Substitutions in a nanobody against a methylated-DNA methyltransferase

The target was methylated-DNA--[protein]-cysteine S-methyltransferase from the Terrabacteria group: MPPTDERIRYATTRTTLGQLLVACSDAGICAVSLGNNDAELLAGLKSRFPRAQIEPANSAMEFPVEAIATIVEEPASARPDTLSLDMRGTPFQLSVWSALTEIEPGTTITYGELARRVGRPTAVRAVARACGANPVGVLVPCHRVIGADGSLTGYASGVERKAALLEREGVR

The starting binder was a nanobody (VHH): QVQLQESGGGLVQPGGSLRLSCAASGDTSSIKSMGWYRQSPGKQRELVATITNRNIKMHVYSVKGRFTISRENAKNAWYLQMNSLKPEDTGVYYCHAVLRGGRNSWGQGTQVTVSS

In silico complex, binder last:
Amino acid sequence: MPPTDERIRYATTRTTLGQLLVACSDAGICAVSLGNNDAELLAGLKSRFPRAQIEPANSAMEFPVEAIATIVEEPASARPDTLSLDMRGTPFQLSVWSALTEIEPGTTITYGELARRVGRPTAVRAVARACGANPVGVLVPCHRVIGADGSLTGYASGVERKAALLEREGVR
Amino acid sequence: QVQLQESGGGLVQPGGSLRLSCAASGDTSSIKSMGWYRQSPGKQRELVATITNRNIKMHVYSVKGRFTISRENAKNAWYLQMNSLKPEDTGVYYCHAVLRGGRNSWGQGTQVTVSS
């Protein structure tokens, strides 16, 4: 028997870093993305959940999109423990994303250090790809991982947005 | 130091349910995240689900909709609710804690067997 198609609701709003999309399953927030426009963001959401019924939320005011927009503006104030997240991935992706959540606001680590923390010290490229596959940006802080030389490469929403988030956290 | 004790494993028929429990003792305030791993015979342990101290829950694709990790704050206890069990879910399930400073703690494991 094929599985029943899942329902995913989303809302968008504007931030100083561009359009923000937040998507929720019945279990919690399953996507947070920043981008240039709603069409781009929705296309990315559909790509991530290709078999889901994706529909706009009935009320943006009751959906967490504005709460997350506030966190985008002040990322150091993020309190993921007050938000229910529903992240799905491969075992390797989960190990990387779990390690990302341990990076405190105002700090950074390198991709090499992240690879070491997940027990795969030679898998730096794979770790970087898992960071780029992070479905819940900002709240799961892949923006806090940088190159060994301090470079800000490899952020799915763009290097400029990564730099802005780090600056708002006091990293510069 | 953190000590972890799993319970709740057993033998179950396909389609059945089990609830695994992990009780933590010792310096539990040092725990940053908890995970459930499983080890099938002859294979390496693999992560199945994880939950951070900030209540961020993550599950692998293969258990989507069937397994749910959770935390009971007052008891320093973590759970894995396993529904719609399949023979490929058979293995030893380990509770794992990631601690402050990068250290790890493992439970002894609990056997889950799904067989008709």

The site spanned a target helix bearing L94, W97, S98, T101 and E102, the nearby E104, and a strand with flanking loops from P80 to P91. The nanobody engaged it mainly through CDR2 and adjacent framework residues. Numbering is sequential along each chain and follows no antibody scheme. All structures and effects described here are a model's predictions, plausible but unverified by experiment.

The M58→I variant, set against the starting sequence, was a weaker predicted binder. In CDR2, M58 had nestled against target M87, L94, W97 and S98. The variant could not be placed reliably, perhaps because a shorter, branched side chain fitted this arrangement poorly.

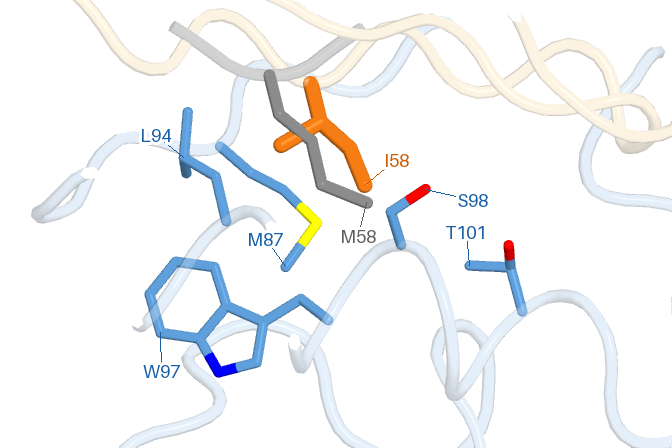
M58→I laid onto the earlier pose near target M87, L94, W97 and S98, with the old side chain gray, the new one orange and target residues blue. These views use one predicted model apiece and draw its polar contacts as dashes; the text counts only contacts that most of the models share.

With S33→R included, the binder was predicted to outbind the starting sequence by a wide margin. The CDR1 serine had only grazed the target helix. Arginine reached it, forming a salt bridge with E102, hydrogen bonding to S98 and resting against A99. This variant became the parent sequence, the best design so far and the base for further substitutions.

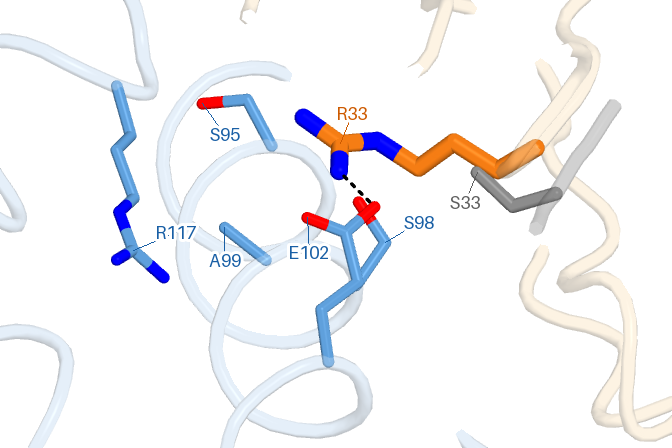
S33→R beside target S98, A99 and E102.

With N55→K, the modelled complex seemed more loosely bound than that of the parent sequence. Neither residue at this CDR2 position kept steady contact with the target, and binder R54 gained a contact with target D81, so the contacts did not explain the decline.

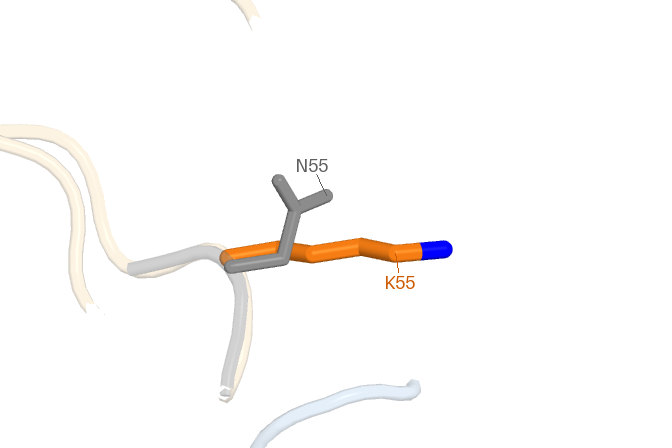
N55→K, with no target residue near enough to draw.

The M58→I variant, now made with R33 present, was a much weaker predicted binder than the parent sequence. Again no reliable pose emerged, so the arginine apparently could not compensate for disturbing methionine's fit between the target's strand and helix.

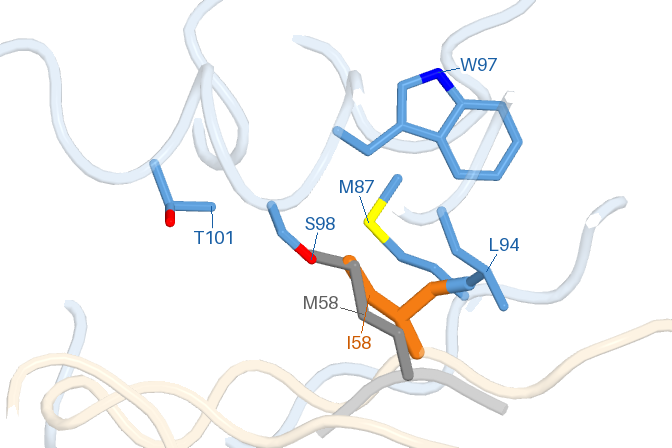
M58→I among target M87, L94, W97 and S98.

When T52→S was included, the binder was expected to fall far short of the parent sequence. The CDR2 threonine had leaned on target S98 and T101, whereas serine, one methyl group smaller, made no lasting contact in this setting. Binder R33 also lost target A99, and the framework's E46 and L47 lost target P91.

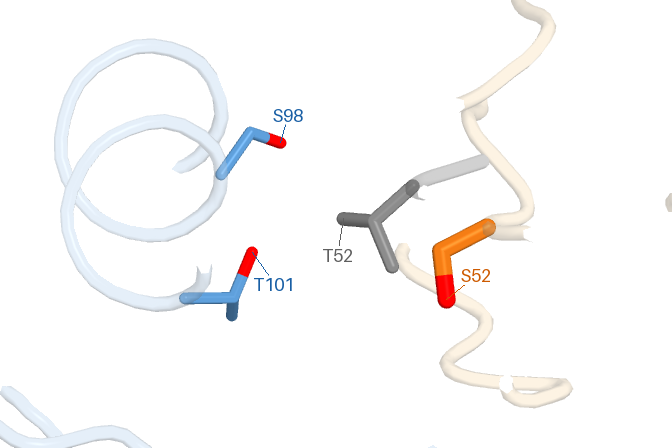
T52→S beside target S98 and T101.

With V98→S in the binder's CDR3, the predicted complex seemed much more loosely bound. Valine had made no steady contact, and serine gained a hydrogen bond to target E102. However, binder R33 lost target A99 and binder T52 lost target S98, which may have outweighed the new bond.

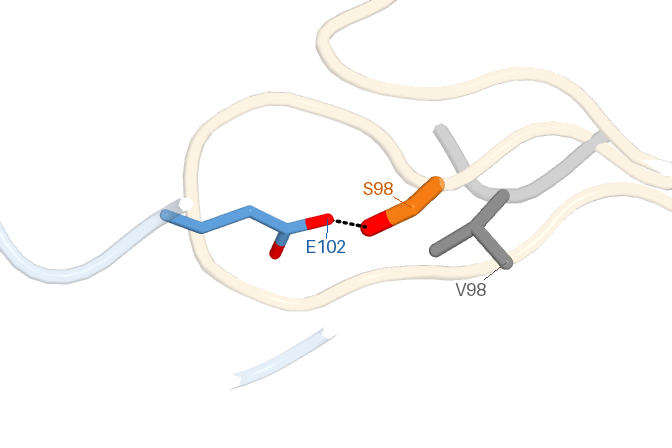
Binder V98→S beside target E102.

The R33→K variant, set against the parent sequence, was a weaker binder in the model. Lysine kept the salt bridge to target E102 and still hydrogen bonded to S98, but lost the packing against S98 and A99. The pose shifted, bringing binder K32 and R54 near the like charges of target R117 and R79. Positive charge alone seemed insufficient to replace arginine.

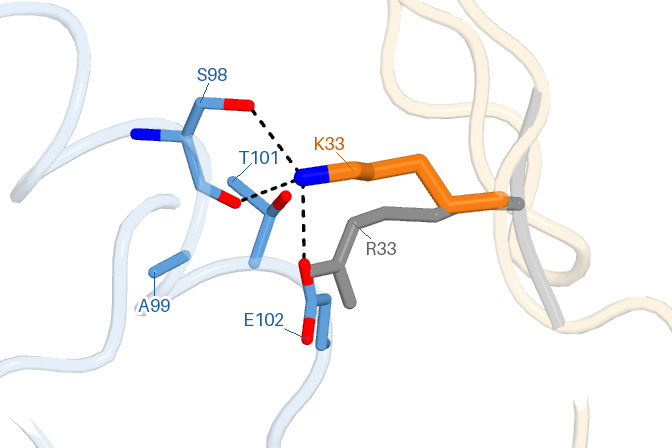
R33→K near target S98, A99 and E102, with the old binder laid onto the new pose.

Carrying R33→N, the binder was predicted to underperform the parent sequence badly. Asparagine hydrogen bonded to target S98 and E102 but could not form the salt bridge, and binder H59 lost its backbone bond to target M87. Alongside serine and lysine, this suggested that both reach and charge mattered here.

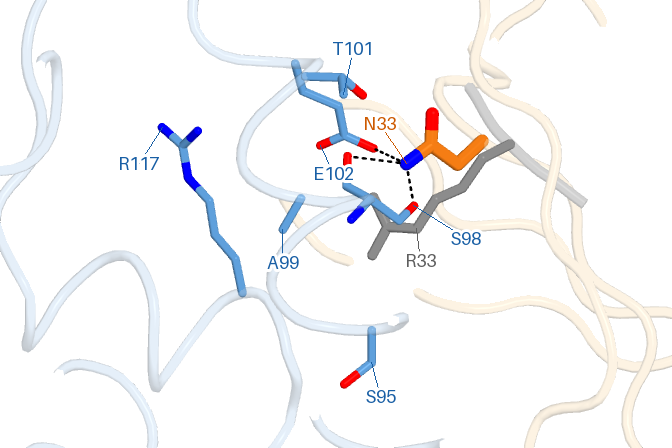
R33→N beside target S98, A99 and E102.

With R54→Y in CDR2, the modelled complex seemed about as tightly bound as before. A salt bridge to target E104 gave way to packing against P80 and a backbone hydrogen bond with D81, apparently an even trade. The substitution was not kept.

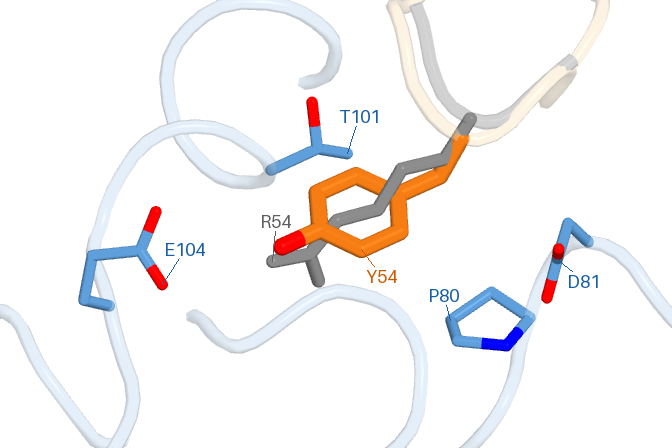
R54→Y near target P80, D81 and E104.

The T52→S/R54→T/N55→K/K57→I variant was a stronger predicted binder than the parent sequence and replaced it. The pose shifted, and CDR2 paired with the target strand: binder K55 formed a backbone hydrogen bond with target L83, while binder I57 bonded to the L83 and L85 backbone and lay against T82 and S84. Previously, N55 had held no steady contact and K57 had only brushed the strand.

On the helix side, binder S52 and T54 both hydrogen bonded to the backbone of target T101. The R54 salt bridge was gone, but binder K32 and N53 now engaged target E104. Isoleucine's preference for strands may have helped, though no single substitution could be credited. Two of the four had been unfavorable alone.

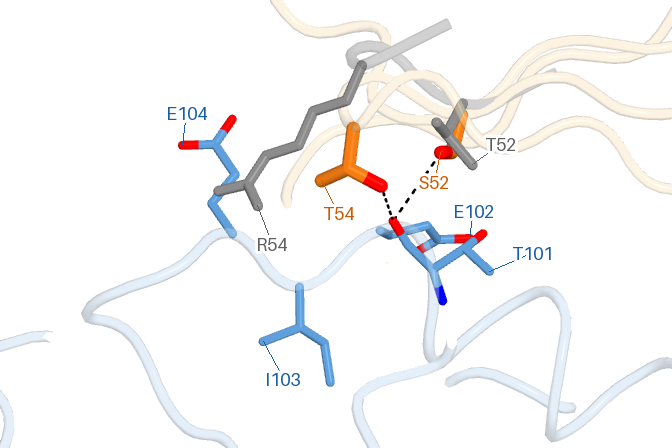
R54→T and T52→S near target T101, E102 and E104, with the old binder laid onto the new pose.

Once M58→I was added to this background, the binder was expected to outbind the parent sequence, and the substitution was carried forward. Methionine here touched target L85, M87, W97 and S98, and isoleucine kept all but W97. The contacts alone did not explain the gain. Possibly the branched residue, twice unfavorable in the earlier pose, suited the new strand pairing.

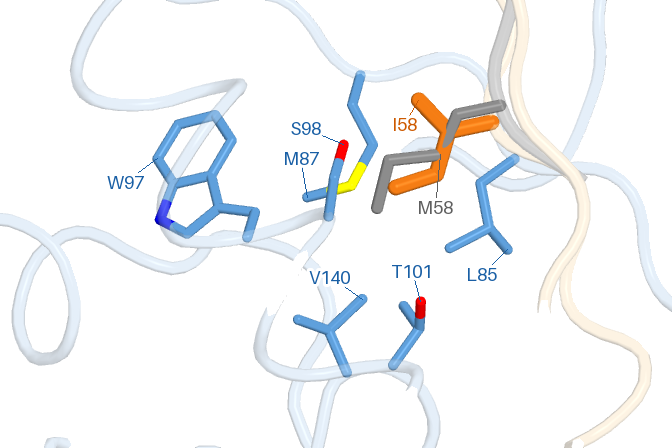
M58→I among target L85, M87, W97 and S98.

With K32→F/R33→N/I51→Q/S52→L, the computed complex seemed far more loosely bound. Binder position 32 moved from target E102 to I103, E104 and P105, while Q51 made no steady contact. N33 lacked the salt bridge to target E102, L52 had no hydroxyl for the T101 backbone, and binder N53 and T54 lost their hydrogen bonds too. New framework contacts from Y37 and L47 apparently could not replace this polar network.

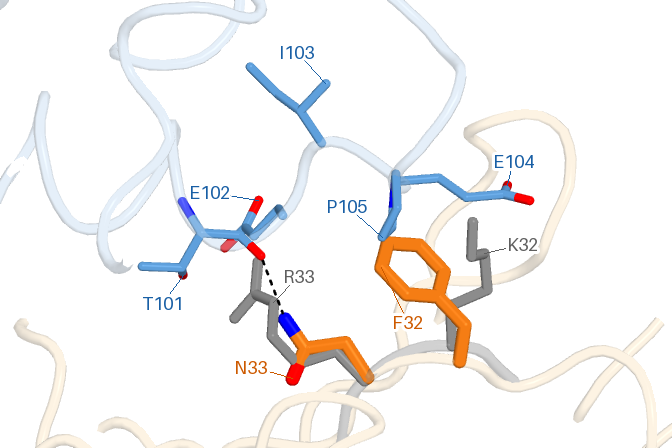
K32→F and R33→N near target T101 to P105, with the old binder laid onto the new pose.

The T54→L variant, set against the parent sequence, was predicted to be an equivalent binder and was not kept. Leucine gave up the hydrogen bond to the target's T101 backbone but packed against both T101 and E104, suggesting that nonpolar contact could stand in for that bond.

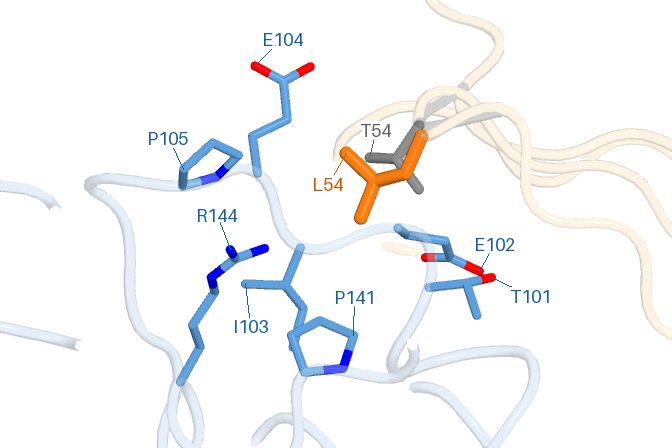
T54→L near target T101, E104 and P105.

With N53→K/T54→I/I57→D/V98→Y included, the binder was predicted to trail the parent sequence by a long way, and no dependable pose was found. The original residues had held target T101, E102 and E104 as well as the strand. Aspartate is a poor strand former and lysine cannot reproduce asparagine's hydrogen bonding, but the individual effects could not be separated.

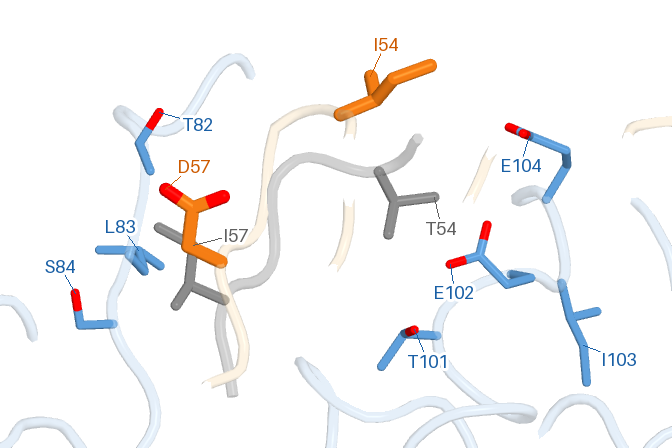
I57→D and T54→I near target T82 to S84 and T101 to E104.

With R33→N/S52→T/T54→L/K55→N, the modelled complex seemed much more loosely bound. Binder N55 preserved the backbone bond to target L83. Lost were the salt bridge to target E102, both bonds to the T101 backbone and binder N53's bond to the E102 backbone. R33→N was a plausible contributor given its earlier result, though it was not isolated in this pose.

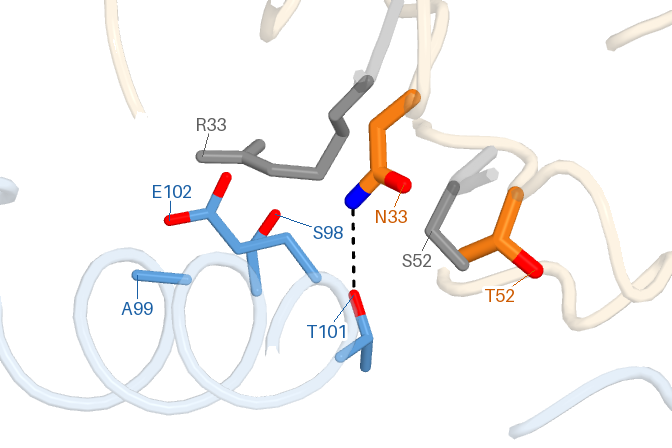
R33→N and S52→T beside target S98, T101 and E102.

The T54→R variant, compared with the parent sequence, was a far weaker predicted binder. Arginine regained its salt bridge to target E104 but came close to target R144, where repulsion may have offset it. The bond to the target's T101 backbone disappeared, as did binder N53's bond to the E102 backbone.

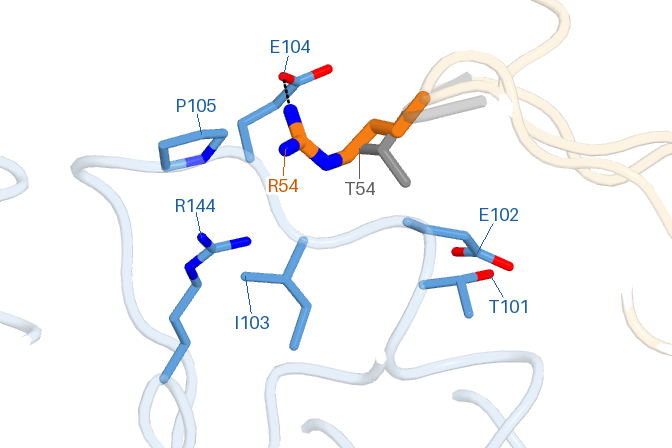
T54→R near target T101, E104, P105 and R144.

The best design overall carried S33→R/T52→S/R54→T/N55→K/K57→I/M58→I and was predicted to bind far better than the starting nanobody, with a confidently modelled interface: QVQLQESGGGLVQPGGSLRLSCAASGDTSSIKRMGWYRQSPGKQRELVATISNTKIIIHVYSVKGRFTISRENAKNAWYLQMNSLKPEDTGVYYCHAVLRGGRNSWGQGTQVTVSS

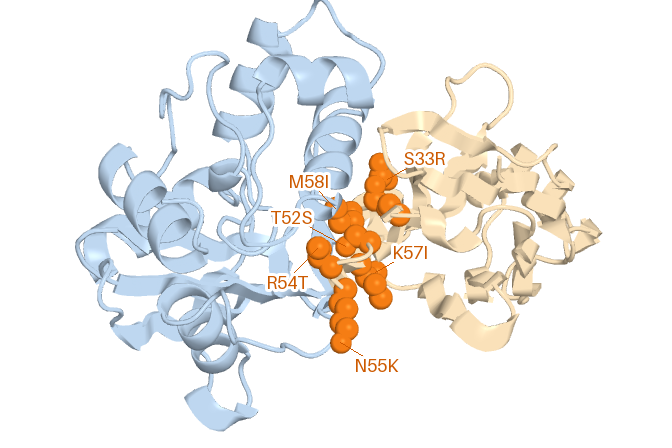
The whole final complex, with the target pale blue, the binder pale orange and side chains that differ from the start as orange spheres.

The predictions favored a binder that held both the target's helix and its strand. At the helix, they preferred arginine at binder position 33, reaching target S98 and E102, with small polar S52 and N53 bonding to the backbone of target T101 and E102. Binder position 54 accepted threonine or leucine. Along the strand, they favored backbone pairing from binder K55, I57 and H59 to target L83 and L85, supported by hydrophobic packing from binder I56 and I58.

The predictions argued against shortening or neutralizing binder R33, serine at binder position 98 in the earlier pose, arginine at 54 in the later one, and combinations that stripped hydrogen bonds from the end of the target helix. Serine at 52, lysine at 55 and isoleucine at 58 were favored only as part of the remodelled CDR2, so each needed to be judged together with its neighbors.